Nanobody design against the chaperone modulatory protein CbpM

The target was the chaperone modulatory protein CbpM from Rhodospirillales, or possibly one domain of it. Its site was a helical surface mixing hydrophobic and charged side chains.

Target sequence: MIGIEVVVGQLSGLTRQDLERWISNQWVRPDIDDGTYVFREIDFARVRLIQELRDELLVNEEALPVVLLLLDQLYDQRRKMRELCDALRRTAPDDLRRKLAQHLVQSAL

Starting nanobody: QVQLVESGGGLVQPGGSLRLSCAASGFFLLLLEINWVRQPPGKGLEWVSGIDMIYGEKTYADSVEGRFTIIRDNDKKMVYLQMTSLKTEDTAVYYCAREFWFPYLDEDYDTFVEGQGTQVTVSS

In silico complex, binder last:
Amino acid sequence: MIGIEVVVGQLSGLTRQDLERWISNQWVRPDIDDGTYVFREIDFARVRLIQELRDELLVNEEALPVVLLLLDQLYDQRRKMRELCDALRRTAPDDLRRKLAQHLVQSAL
Amino acid sequence: QVQLVESGGGLVQPGGSLRLSCAASGFFLLLLEINWVRQPPGKGLEWVSGIDMIYGEKTYADSVEGRFTIIRDNDKKMVYLQMTSLKTEDTAVYYCAREFWFPYLDEDYDTFVEGQGTQVTVSS
């Protein structure tokens, strides 16, 4: 877990003002410990994601919350798909499981 | 379209270290998950490690936990697998891949691997 000064120092091109604005907008939600922000590894990854969207994809401030919402929904759908595949592996008959896997290969990648 | 290219393999003695690289071409951020998988000689694919690009969560197979580290470098658009304390059992062709859950449904994993892979040989 790390403080805001360390986060800004580790990510070139990131200003403290930008990061504080992102927290104010609730685009990243670090914990608060004794009046100071505390960033977990997941919070640091979120900050990197926002910076990449802004700096590499040139997503403006108005679009950032929309893109972040869509990415969060996509991640949730992928996680649920993984959980579904796990459940099918444990409970589905082998023939059905293999047919489903073959169908997904044809439509994936 | 994103393409993934593996490199960094080689011959190493047991106990040695090696860092594999997965270079992404195209739109790096759309790689929402990157996984390392390996194929030992005469065996099927086995999952090694994964990293989530949205939240940064890292996961490892039990057989490599504590020895391998997955690393993302946004500036270079690279994902690495830092391997230490290598064993002869780690000998395999290593691939990086975007998704890995299809192998949970099918015993034949080779259709999910996109690259040529990189050979790691651990022998005394």

Numbering is sequential along each chain, with no antibody scheme. All structures and outcomes here were predicted by computation, and none was checked by experiment.

The first design made L30→F, W101→Y, E107→D and T111→G in the starting nanobody, which could not be placed reliably on the target. The model expected binding to rise, and all four were kept. F30 lay against target L49, E52, L53 and L57, and D107 formed a salt bridge with target R89, while Y101 and G111 made no lasting contact. Either interaction may have helped anchor the binder.

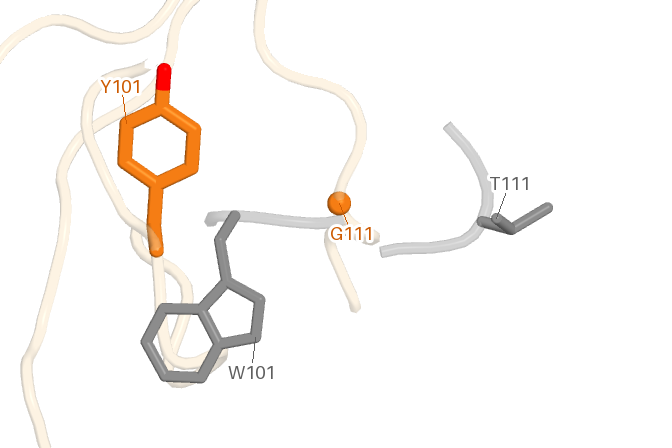
W101→Y and T111→G, with old side chains gray and new ones orange; target residues, blue in other close-ups, are too distant to appear. Dashes in these pictures mark polar contacts in a single prediction; a bond that most other predictions lack is treated as absent in the text.

T59→A and F100→W changed residues resting on target R82 and R78, respectively. Predicted affinity was preserved, and neither was kept. A59 lost its contact while W100 reached target L74, Y75 and R78, so loss and gain may have cancelled.

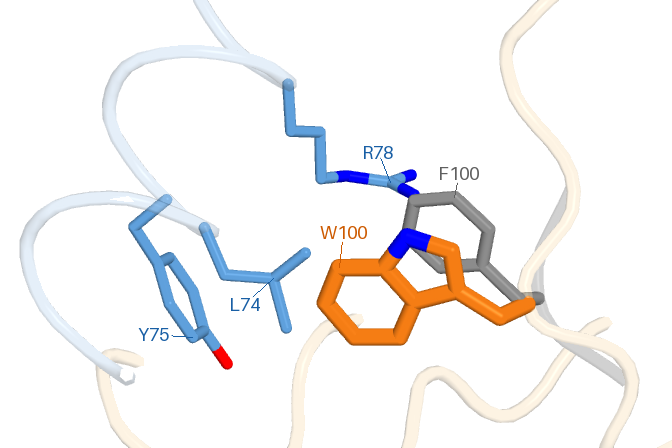
F100→W with target L74, Y75 and R78.

Next came L31→E, F102→E, Y104→F and L105→Q. L31 had grazed target L71 and R78, F102 had no steady partner, Y104 had grazed target R89, and L105 had nestled against target C85, L88, L100 and A101. The modelled binder held the target less firmly than the best design so far. Its placement became uncertain, and no single cause could be assigned.

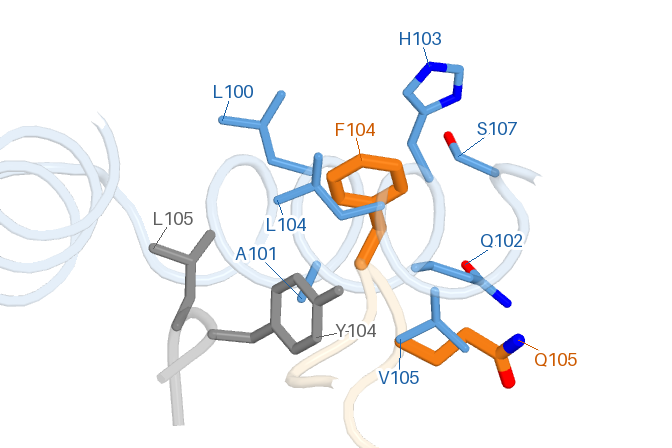
Y104→F and L105→Q on the earlier pose, near target L100, A101, L104 and V105.

Another design combined F30→W, F102→Y and L105→Q, altering both leucine-rich contacts and the unengaged F102. The predicted hold was looser, with no dependable pose. Disturbing either hydrophobic contact could have been responsible.

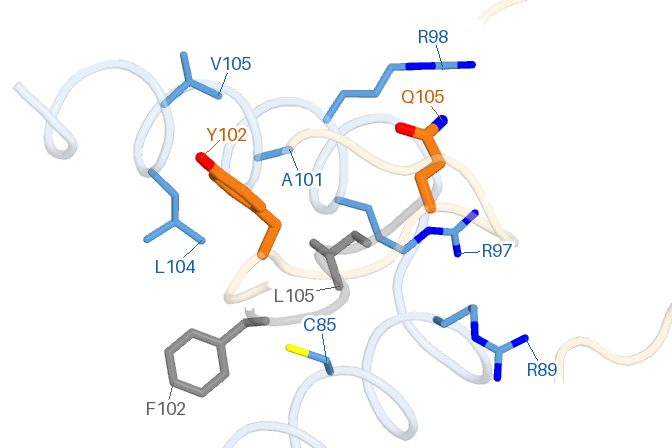
L105→Q and F102→Y near target C85, R89, R97 and A101.

F102→D and Y104→W replaced residues whose only contact was Y104's light touch on target R89. Binding was expected to fall. The pose became unreliable, which those sparse contacts did not explain.

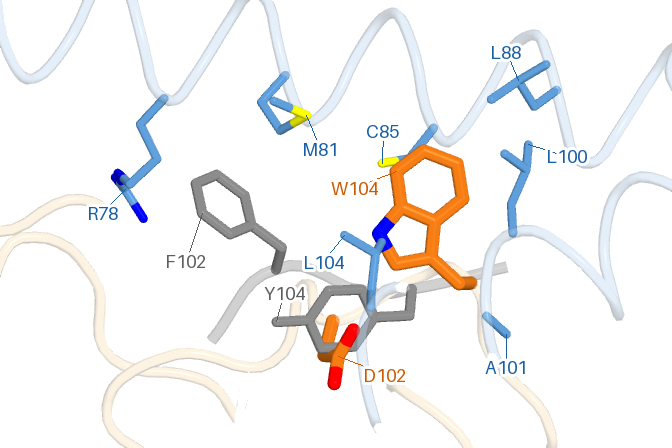
Y104→W and F102→D near target R78, M81, C85 and L88.

L105→H alone replaced the leucine lying against target C85, L88, L100 and A101. Predicted affinity dropped sharply, and no clear pose remained. A polar, rigid ring probably suited this hydrophobic patch poorly.

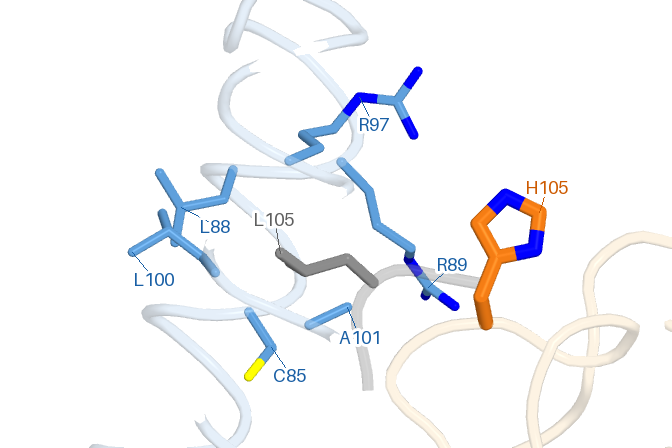
L105→H on the earlier pose, near target C85, L88, L100 and A101.

F28→I and P103→M changed a ring resting on target L57 and a proline brushing target C85. The modelled binder held the target about as firmly, and neither was kept. Both new residues lacked steady contacts. The pose shifted, trading salt bridges to target R48 and R82 for contacts with target L71, D72 and Y75, perhaps an even exchange.

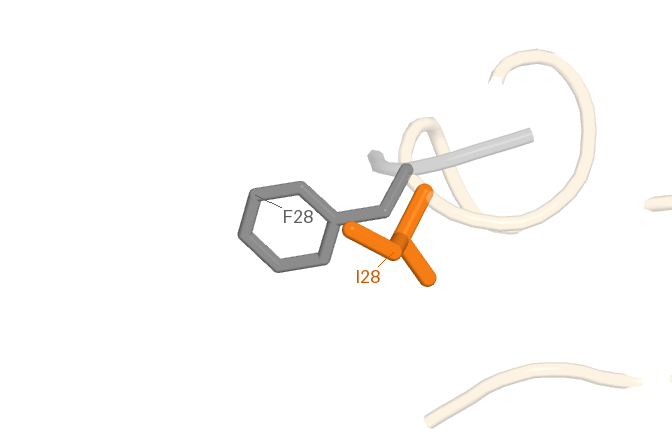
F28→I, with the old binder laid onto the new pose and no target residue close enough to draw.

F30→M and F102→V replaced the ring on target L49, E52, L53 and L57 and the unengaged F102. The predicted hold was neither tighter nor looser, and the pair was dropped. M30 retained only target E52, and V102 skimmed target R82. The contacts did not explain why the lost packing cost so little.

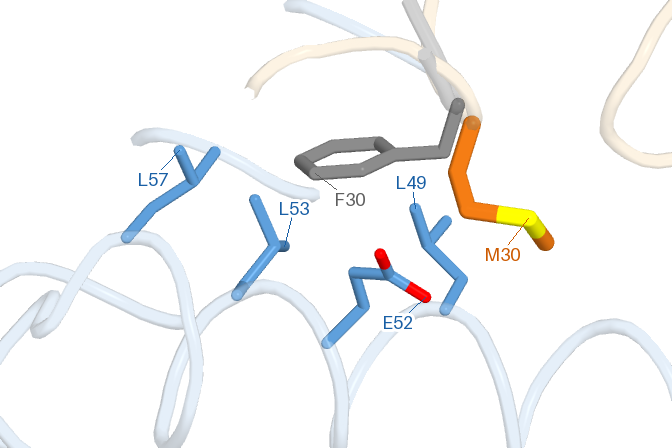
F30→M with target L49, E52, L53 and L57.

D52→T and L105→N altered residues lying on target Y75 and the patch around target L88. The model expected binding to hold, and neither was kept. T52 lightly touched target Y75 and R82, and N105 grazed target R89. A shifted pose brought binder F28 onto target E56 and binder M53 onto target L74 and Y75, possibly compensating for the leucine.

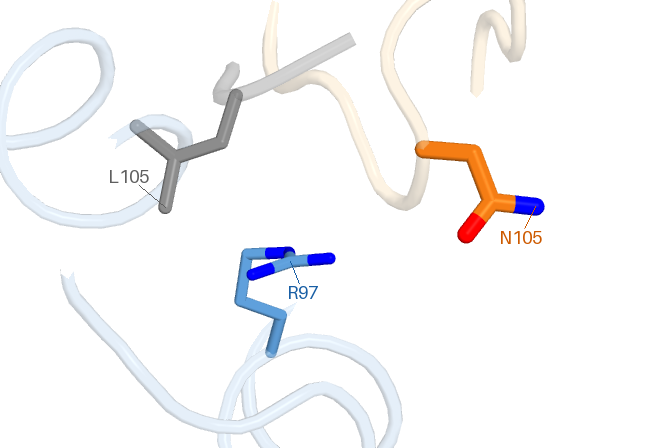
L105→N near target R97, with the old binder laid onto the new pose.

F28→P and Y104→R replaced residues that leaned on target L57 and brushed target R89. Predicted affinity climbed, and both were carried forward. P28 only grazed target L57, while R104 made a backbone hydrogen bond to target R89. Binder D52 gained salt bridges to target R78 and R82, so the benefit may have been partly indirect.

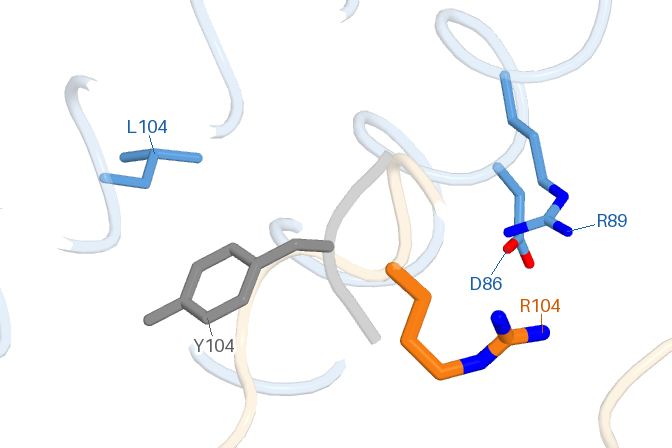
Y104→R with target D86, R89 and L104.

F102→Y and P103→A followed, with F102 now skimming target R78 and M81, and P103 resting on target L104. The modelled binder held the target more firmly, and both were kept. Y102 settled onto target R78 and M81 and formed a backbone-to-backbone hydrogen bond with target R82, while A103 made only light contacts. Binder E99 and Y101 also engaged those arginines. Removing proline may have let the loop settle, though neither substitution was isolated.

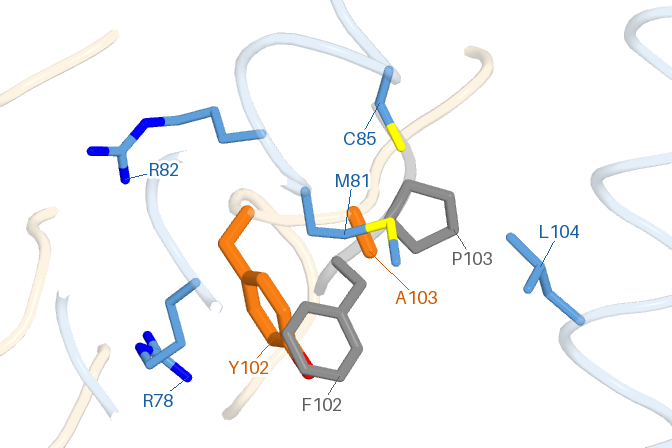
F102→Y and P103→A with target R78, M81, R82, C85 and L104.

E57→D shortened a side chain salt-bridged to target R82. The predicted hold was tighter, making this the best design so far. D57 kept the bridge and added packing and a hydrogen bond to target Y75. The pose shifted, bringing binder F30 onto target E56 and L57. The shorter acid apparently served both partners at once.

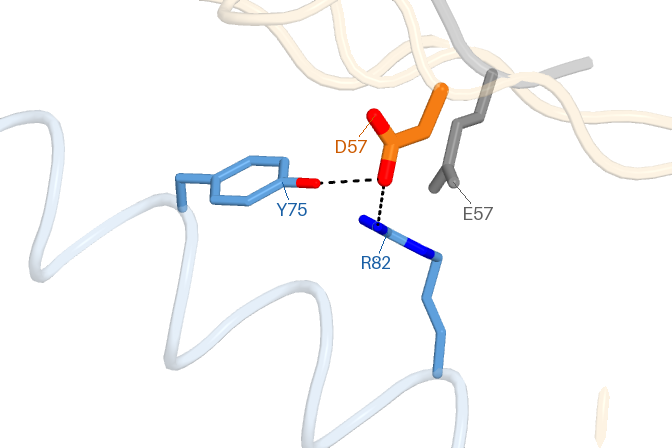
E57→D with target Y75 and R82.

I54→V and L105→I came next. I54 had rested on target L74 and Y75, and L105 on its hydrophobic patch, with a backbone hydrogen bond to target R97. The model expected binding to fall steeply. V54 kept only target Y75, I105 touched only target C85 and R97, and binder D57 lost its salt bridge. These losses together may have explained the rejection.

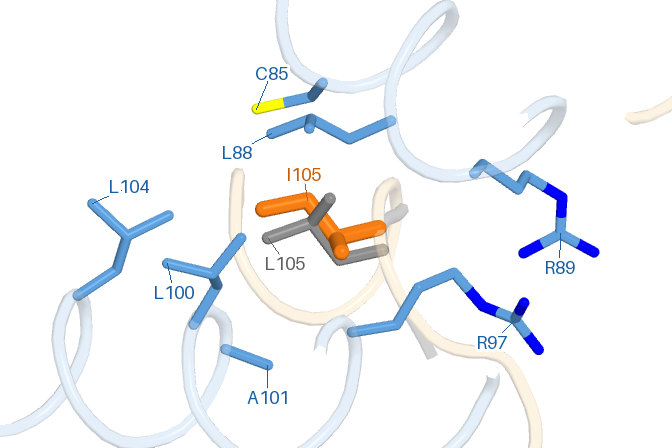
L105→I near target C85, L88, R97 and A101.

L105→I was then combined with F100→V and Y109→S. L105 sat as before, F100 had no steady partner, and Y109 lay on target A101, Q102 and V105. Predicted affinity climbed, and all three were kept. I105 touched target C85 and R97, while V100 and S109 made no lasting contact, leaving the gain unexplained. Isoleucine was evidently tolerable here, casting suspicion on I54→V in the preceding design.

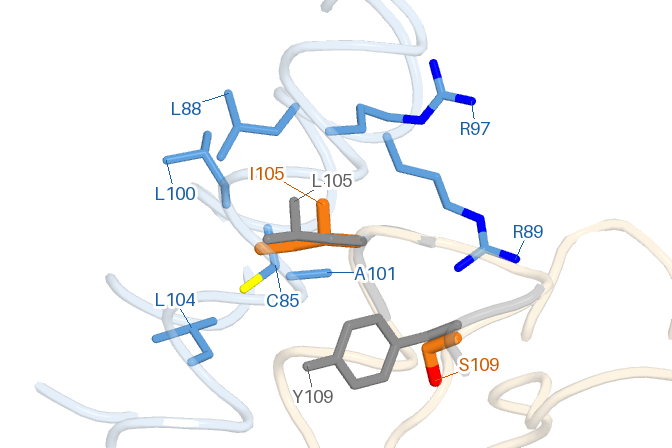
L105→I and Y109→S near target C85, L88, R97 and A101.

Y55→F, E99→R and D107→S were made together. Y55 had lain among target I42, A45, R46, L49 and Y75, hydrogen-bonding to target R46 and D72. E99 had grazed target R78, and D107 had paired with target R89. The modelled binder held the target far less firmly and had no reliable pose. The missing hydroxyl, the lost salt bridge and a positive charge near target R78 were all plausible causes.

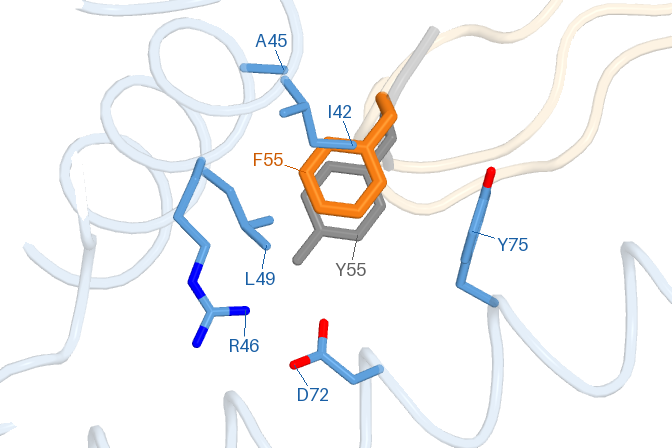
Y55→F on the earlier pose, with target I42, A45, R46, L49, D72 and Y75.

F30→W alone enlarged the ring covering target L49, E52, L53, E56 and L57. The predicted hold was looser. W30 lost target L53 and E56, suggesting that the bulkier indole fitted this surface less well, and phenylalanine stayed.

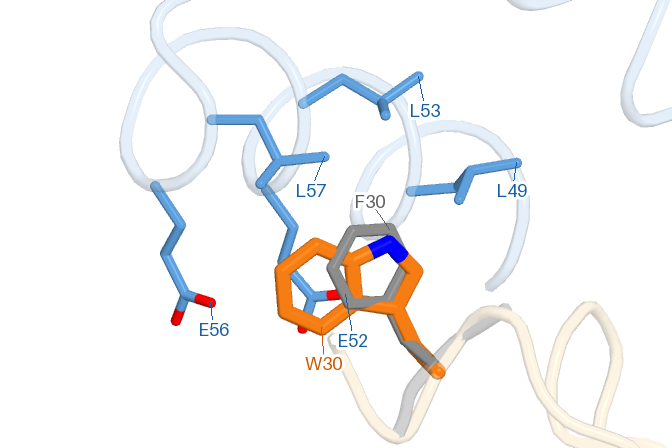
F30→W with target L49, E52, L53, E56 and L57.

Y102→I and R104→D changed two loop residues. Y102 by now lay on target A101 and V105. R104 lay against target C85 and the like-charged R82, with a salt bridge to target D86. Binding was expected to fall sharply. I102 kept its packing and added target L104, but D104 retained only the backbone hydrogen bond to target R89, and binder D57 lost its salt bridge. Charge reversal near target D86 seemed the likelier cause, though it was not isolated.

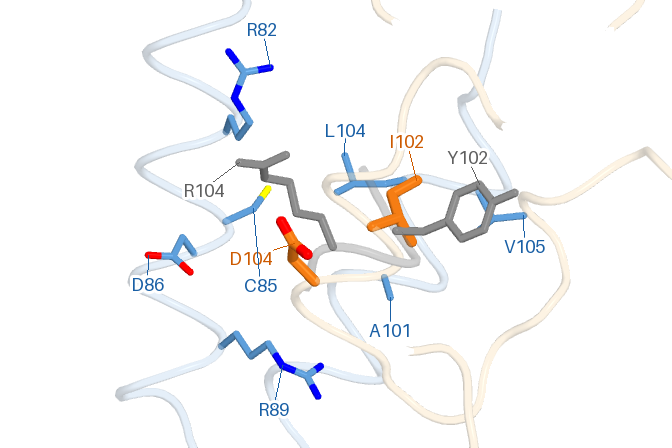
R104→D and Y102→I near target R82, D86, R89, A101 and V105.

The best design overall, predicted to bind far better than the start, carried F28→P, L30→F, E57→D, F100→V, W101→Y, F102→Y, P103→A, Y104→R, L105→I, E107→D, Y109→S and T111→G.

Final nanobody: QVQLVESGGGLVQPGGSLRLSCAASGFPLFLLEINWVRQPPGKGLEWVSGIDMIYGDKTYADSVEGRFTIIRDNDKKMVYLQMTSLKTEDTAVYYCAREVYYARIDDDSDGFVEGQGTQVTVSS

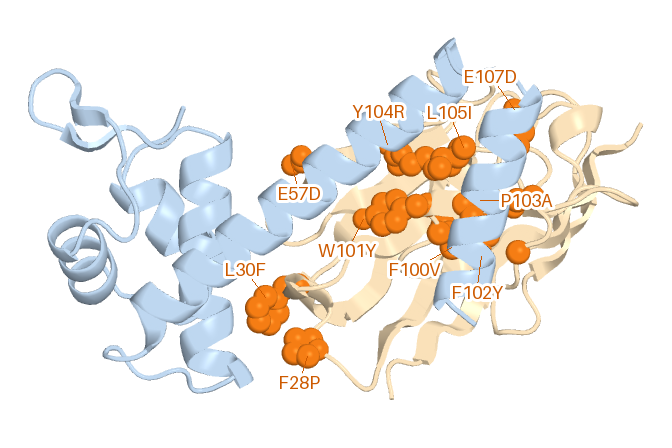
The final complex, with the target pale blue, the binder pale orange and substituted side chains as orange spheres.

The predictions favored hydrophobic packing surrounded by matched charges. Binder F30 covered target L49, L53 and L57, and binder Y55 combined ring packing with hydrogen bonds to target R46 and D72. Binder I54 rested on target Y75, while the loop's Y101, Y102 and I105 covered target M81, C85, R97, A101 and V105. Acids at binder positions 33, 52, 57 and 107 met target R78, R82 and R89, with aspartate preferred to glutamate at 57. Binder R72, K77 and R104 paired with target E52, E56 and D86.

The clearest things to avoid, each predicted to weaken binding on its own, were tryptophan at binder position 30 and histidine at 105. Acids at 102 or 104, glutamine at 105, valine at 54, and the set Y55→F, E99→R and D107→S were also disfavored, but that evidence came only from combined substitutions.